# Side-chain swaps in a minibinder against a Bacillaceae HD domain-containing protein

A valine, flanked in its helix by acidic residues on one side and hydrophobic ones on the other, marks this site on the target, an HD domain-containing protein from Bacillaceae.

Target sequence: MLNAQLMRAISYAAVKHDGQKRKVSKEPYIAHPYRVAMLLKEHDCDQDLVIAGLLHDVVEDTDGTIEEIDVLFGHRVAQIVHTVTEKTKTLAWELRKQQSIDQIRHASLDAKLIVCADKIDNLDSIINNEMIYGDNMWYDFERGKSDQQWYYQKMLESVTEGINKTSYHPLMNQFETIVSQFLDL

Starting 88-residue minibinder: VDYAKRMRFFFSFMEALARVAPGFSPENRARAEEMLGLARAFAEAHGGNKDVVSDDLARTFKEFLDGLSFDEFVALLREYEKVKREAQ

This is the structural model for those sequences.
Amino acid sequence: MLNAQLMRAISYAAVKHDGQKRKVSKEPYIAHPYRVAMLLKEHDCDQDLVIAGLLHDVVEDTDGTIEEIDVLFGHRVAQIVHTVTEKTKTLAWELRKQQSIDQIRHASLDAKLIVCADKIDNLDSIINNEMIYGDNMWYDFERGKSDQQWYYQKMLESVTEGINKTSYHPLMNQFETIVSQFLDL
Amino acid sequence: VDYAKRMRFFFSFMEALARVAPGFSPENRARAEEMLGLARAFAEAHGGNKDVVSDDLARTFKEFLDGLSFDEFVALLREYEKVKREAQ
């Protein structure tokens, strides 16, 4: 049974993302944060981490703010969302992605697990959409397949830096597996 | 987290709460009036240790929210979005 705080986070995320659509499939955007949150919950992540995963795009993609999240869900949730939010929207694509890669390298395990769940969902969508639409799917992206392969490989390296493979969290293993799949496309 | 920004957003939620609470269940209307009273008392005592009082107030607000129905919480959120737009 979901508790009241998680249920409020679902409502908040749904209100914030209302009217937004995912690339290619055009599904309601909220489906992505829901899948991220469910993946974290399936791996026994605590409630604050599940809520942070559900809210991870609110500041980046809506008018929501870290302070707003702090008021509604507390400091720990707000800090995790802050850590996974892309900082400088005006930079060129490569610089924005490199900044995120560098930021996650030194982040807490909590932030790294959200990145894993987020990237697993994104790559699952990309791989399935390429199977259905071929190269035409890339028209919705700022950069093509090769640049995306670079980004996901670098993010995997960042998330797992300094961690022996025998010590990977299951989400890190799943992220590595789907990255390998994406790199072979 | 900017303390002043956090408090500004908190009081925007309180303004929204005052607007929508008349439509709540009788029990939740009463709880909303109590919450608004605590927020007013905090604002009047503004010169004390703001960080400690702010944390207690934030915890009380989260506990208040836990008692709202889905419809009541969504009504509060939608009114808060209006309050934010009015402040621009």

All structures here are modeled, so every effect on binding is predicted rather than measured. Each round makes swaps in the parent, the best binder so far.

## Round 1. p.Arg6Glu

The p.Arg6Glu variant is predicted to bind the target worse than the parent. In binder helix 1, Arg6 forms a salt bridge with target Asp70. Glutamate puts a negative charge beside that acid, probably turning attraction into repulsion. The binder's Asp2 also loses its backbone hydrogen bond to target Glu67. The parent stays.

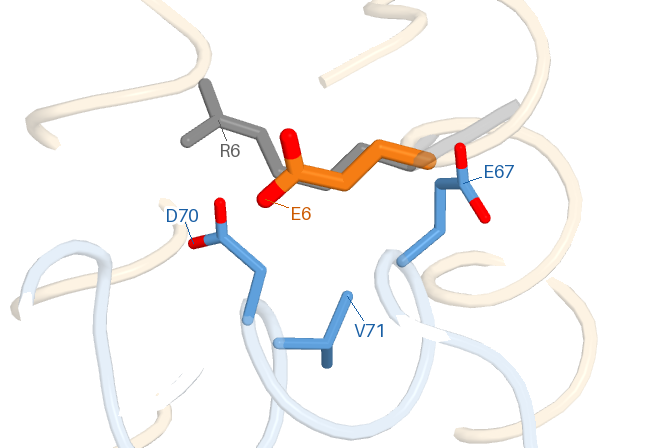
The p.Arg6Glu swap, with the old side chain gray, the new one orange, and target Glu67, Asp70 and Val71 blue. Each close-up shows one of several predicted models, with close polar atoms joined by dashes; some don't hold up in repeat predictions, and the text doesn't count them.

## Round 2. p.Lys62Arg

In the model, p.Lys62Arg looks like a better binder than the parent. Lysine, in binder helix 3, rests against target Leu72 and Phe73. Arginine keeps those contacts, reaches Val71 and hydrogen-bonds to the target backbone at Asp70 and Val71. Its branched guanidinium group plausibly suits the carbonyls near this helix end. The swap is kept.

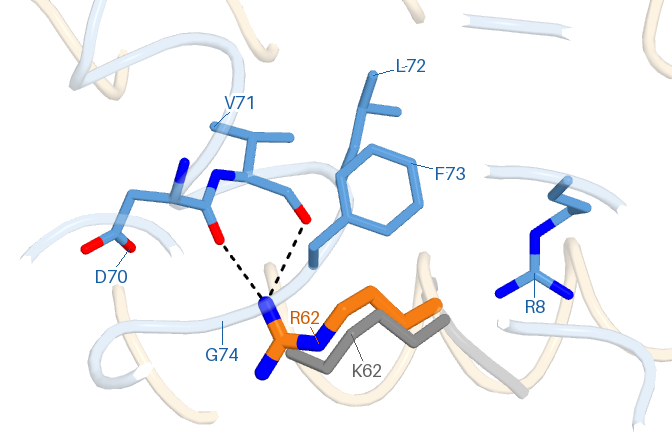
The p.Lys62Arg swap with target Arg8 and Asp70 through Gly74.

## Round 3. p.Arg62Trp and p.Phe70Ile

With p.Arg62Trp and p.Phe70Ile, the binder's predicted hold on the target is looser. Tryptophan lies along target Leu72, Phe73 and Gly74 and still bonds to the backbone of Val71, but not Asp70. In binder helix 4, isoleucine touches target Met7 as phenylalanine does. The missing hydrogen bond may matter, though neither swap is isolated. Both are dropped.

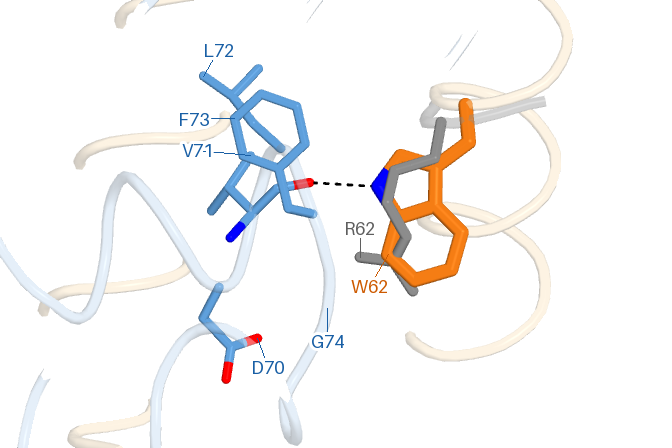
The p.Arg62Trp swap beside target Asp70 through Gly74.

## Round 4. p.Met7Gly

By the model's reckoning, p.Met7Gly is a stronger binder than the parent. Neither residue at this helix 1 position has lasting contact with the target, so the effect is presumably indirect. The binder's N-terminus rearranges: Val1 leaves target Asp70 for Gln79 and His82, binder Tyr3 meets target Asp70, and binder Asp2 releases target Glu67. These shifts do not clearly explain the gain. The swap carries forward.

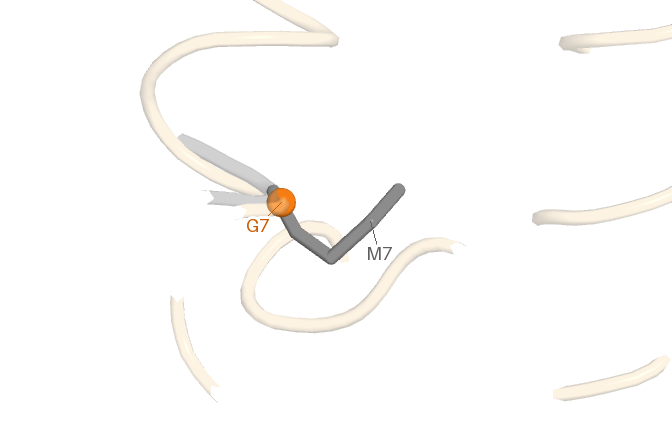
The p.Met7Gly swap, with no target residue near enough to draw.

## Round 5. p.Phe9Val and p.Glu81Met

The computed binding outcome for p.Phe9Val with p.Glu81Met, relative to the parent, is a gain. In helix 1, valine keeps contact with target Glu67 and Glu68 and trades Thr65 for Val71. In helix 4, methionine meets target Val15, giving up glutamate's salt bridge to target Lys16 but removing a negative charge near target Asp63 and Glu68.

Reduced repulsion and better hydrophobic fit could each contribute. The binder's N-terminus also returns to target Glu67 and Asp70. Both swaps are kept.

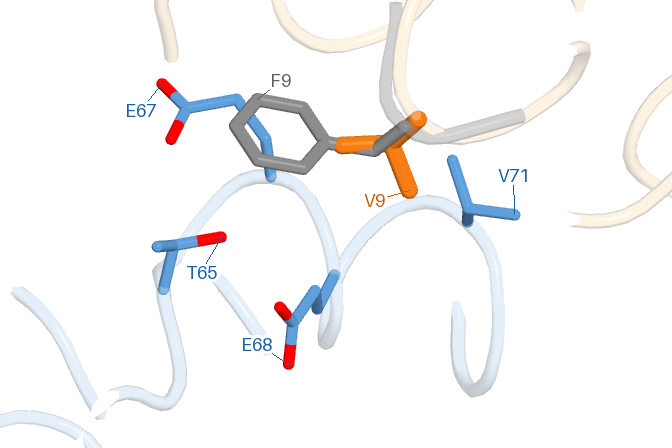
The p.Phe9Val swap with target Thr65, Glu67, Glu68 and Val71.

## Round 6. p.Phe70Trp

All told, p.Phe70Trp is expected to bind the target no differently. Either ring in helix 4 leans on target Met7, and the larger one finds no new partner. The parent stands.

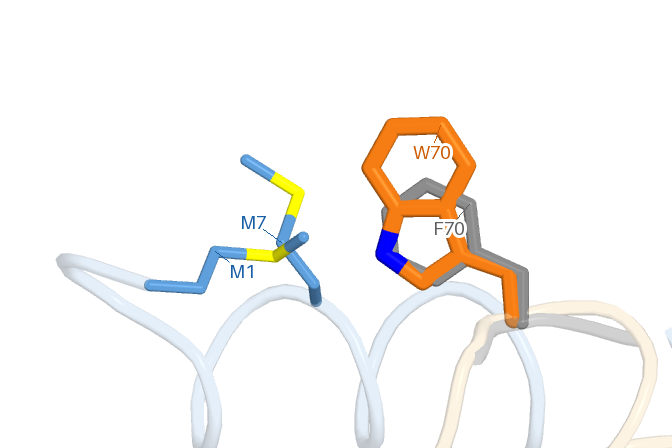
The p.Phe70Trp swap near target Met1 and Met7.

## Round 7. p.Asp66Tyr and p.Tyr80Arg

For p.Asp66Tyr with p.Tyr80Arg, the modeled interface binds about as well as the parent's. In helix 3, tyrosine gives up aspartate's salt bridge to target Arg8 but hydrogen-bonds to target Gln5, Arg8 and the Leu72 backbone. In helix 4, arginine replaces a hydrogen bond to target Glu68 with a salt bridge. Gains and losses may cancel, and neither swap is kept.

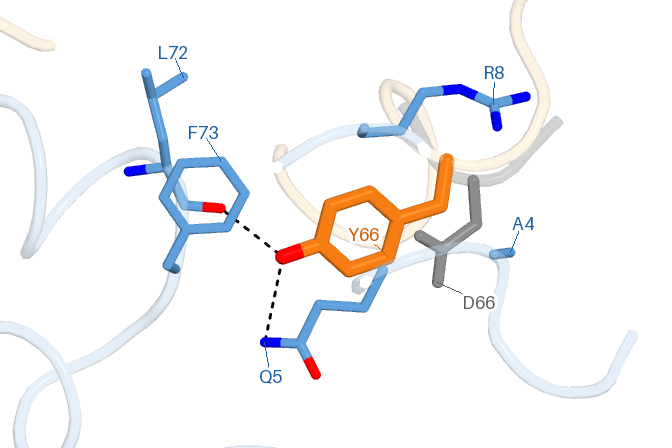
The p.Asp66Tyr swap among target Ala4, Gln5, Arg8, Leu72 and Phe73.

## Round 8. p.Val9Ser and p.Tyr80His

As modeled, p.Val9Ser with p.Tyr80His looks like neither a better nor a worse binder than the parent. Serine loses target Val71, and histidine only grazes target Glu68, tyrosine's hydrogen-bonding partner. Binder Phe10 and Phe13 settle against target Val71, perhaps compensating. The parent remains.

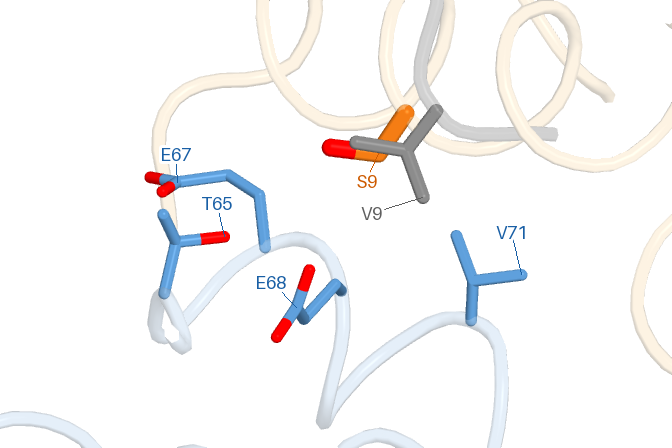
The p.Val9Ser swap with target Thr65, Glu67, Glu68 and Val71.

## Round 9. p.Asp55Asn

With p.Asp55Asn, the predicted hold is neither tighter nor looser. Aspartate in binder helix 3 touches and hydrogen-bonds to target His75, whereas neutral asparagine makes no persistent contact. That interaction apparently contributes little. The swap is set aside.

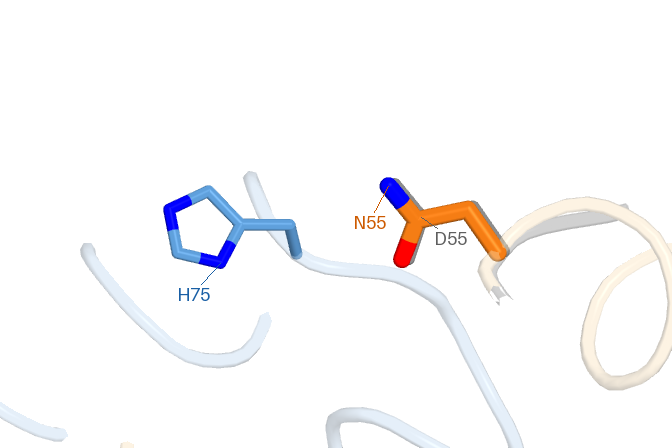
The p.Asp55Asn swap near target His75.

## Round 10. p.Phe61Val and p.Met81Tyr

The model rates p.Phe61Val with p.Met81Tyr a weaker binder than the parent. Phenylalanine in helix 3 presses on target Val71, which the shorter valine scarcely reaches. Tyrosine exchanges methionine's contact with target Val15 for hydrogen bonds to target Lys16 and Glu68. Lost hydrophobic contact at either position may outweigh the new bonds. Neither swap carries forward.

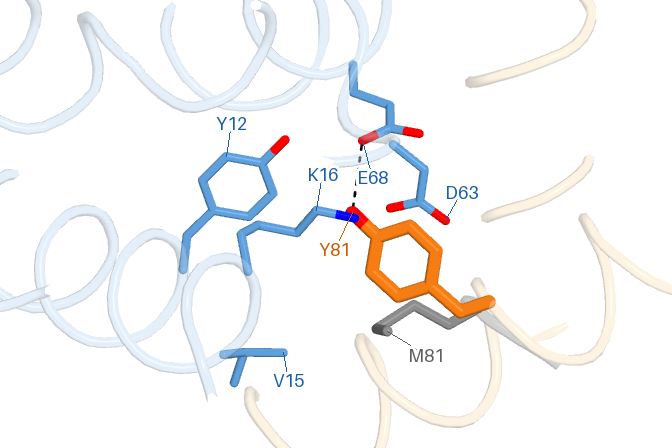
The p.Met81Tyr swap among target Tyr12, Val15, Lys16, Asp63 and Glu68.

## Round 11. p.Leu65Val

Against the parent, the predicted binding outcome for p.Leu65Val is a wash. Both side chains in helix 3 touch target Arg8. That arginine gains hydrogen bonds to the binder backbone at positions 65, 66 and 68 but loses its salt bridge with binder Asp66, possibly an even exchange. Leucine stays.

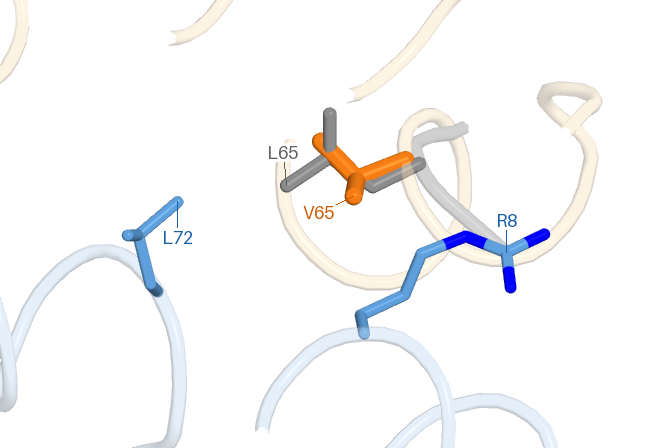
The p.Leu65Val swap with target Arg8 and Leu72.

## Round 12. p.Val1Met

Overall, p.Val1Met is computed to bind much as the parent does. Valine in the binder's N-terminal loop touches target Asp70, and methionine additionally reaches target Ile66 and Glu67. Extra contact may be worth little at a potentially mobile chain end. The swap is not kept.

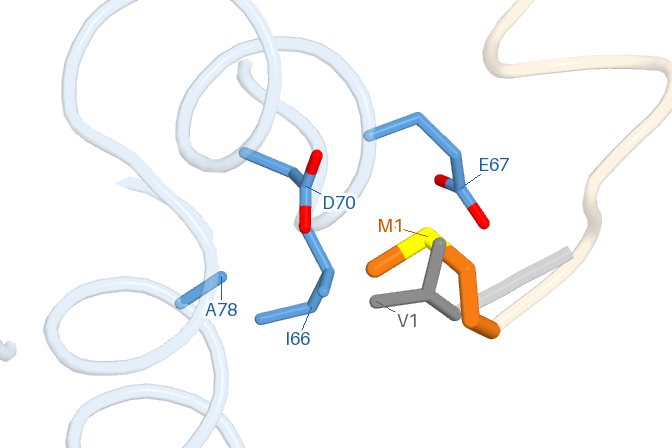
The p.Val1Met swap near target Ile66, Glu67, Asp70 and Ala78.

## Round 13. p.Lys5Arg

For p.Lys5Arg, the interface is predicted to bind no differently. Lysine and arginine in helix 1 carry the same charge, and each lies against target Glu67 without forming a salt bridge. Binder Asp55 loses target His75 at no evident cost. The parent stays.

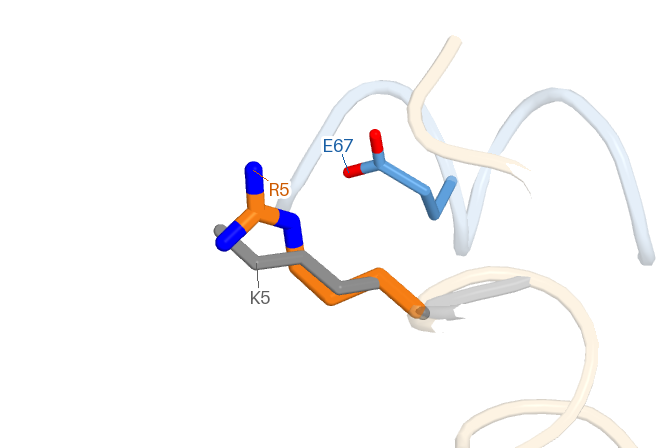
The p.Lys5Arg swap beside target Glu67.

## Round 14. p.Val9Leu and p.Phe73Gly

In prediction, p.Val9Leu with p.Phe73Gly looks like a worse binder than the parent. Leucine loses target Val71, although binder Phe10 and Phe13 take up that contact. Glycine removes the ring that covers target Arg8 and Ser11 and may destabilize binder helix 4. This is a plausible cause, but neither swap is tested alone. Both are dropped.

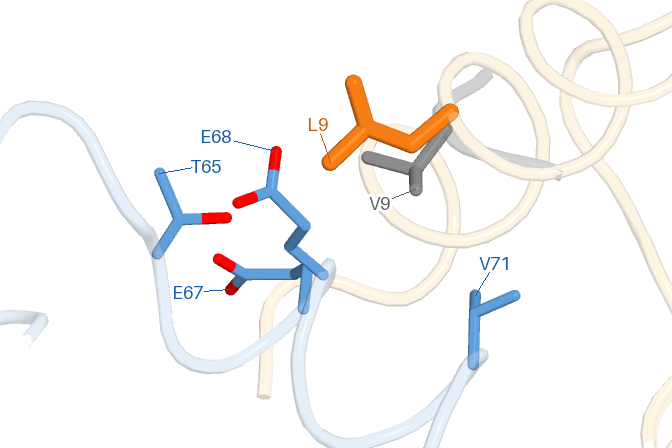
The p.Val9Leu swap with target Thr65, Glu67, Glu68 and Val71.

## Round 15. p.Phe70Ala and p.Lys84Arg

Together, p.Phe70Ala and p.Lys84Arg leave the modeled hold about the same. In helix 4, alanine loses target Met7 and merely brushes target Ser11. Arginine reproduces lysine's salt bridge to target Glu68 and hydrogen bond to the Asp63 backbone, still near the like charge of target Lys16. The Met7 contact seems dispensable in this pairing. The parent stands.

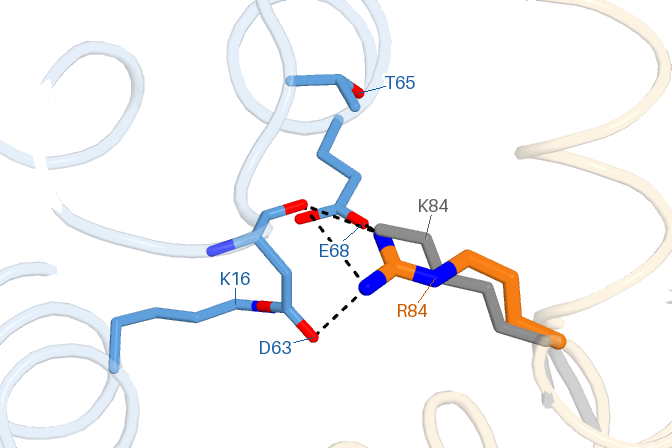
The p.Lys84Arg swap among target Lys16, Asp63, Thr65 and Glu68.

## The highest-ranked design

The round 5 variant, carrying p.Met7Gly, p.Phe9Val, p.Lys62Arg and p.Glu81Met, is best overall. Its predicted binding is far better than the starting design's, and its interface is modeled with confidence.

Final sequence: VDYAKRGRVFFSFMEALARVAPGFSPENRARAEEMLGLARAFAEAHGGNKDVVSDDLARTFREFLDGLSFDEFVALLREYMKVKREAQ

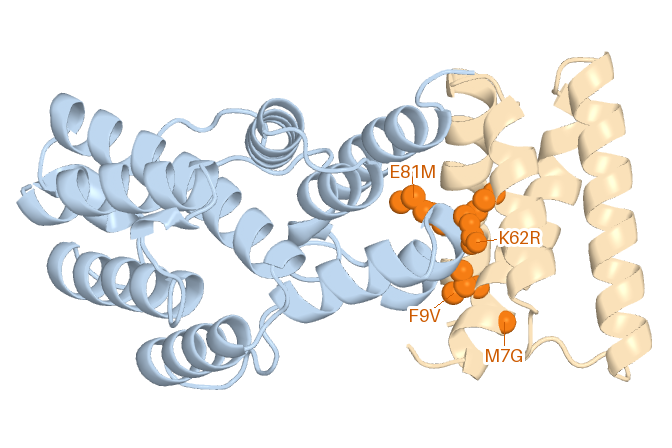
The whole final complex, with the target pale blue, the binder pale orange, and side chains that differ from the start as orange spheres.

## What this target wants from a binder

The predictions favor hydrophobic cover around target Val71 and Leu72, supplied by binder Val9, Phe13 and Phe61, with arginines alongside. Binder Arg6 pairs with target Asp70, and binder Arg62 donates hydrogen bonds to the neighboring target backbone. Single swaps support both arginines, as well as glycine at binder position 7, whose advantage is unexplained.

Along the target helix from Arg8 to Val15, the favored design places nonpolar Leu65, Phe73, Leu77 and Met81. Binder Asp66 and Lys84 add salt bridges to target Arg8 and Glu68, respectively. Support for binder Val9, Phe61, Phe73 and Met81 comes only from paired swaps.

The predictions argue against an acid at binder position 6 and, less certainly, against an acid at 81, tryptophan at 62, or small residues at 61 and 73. Added bulk at binder positions 1, 5 and 70 brings no predicted benefit.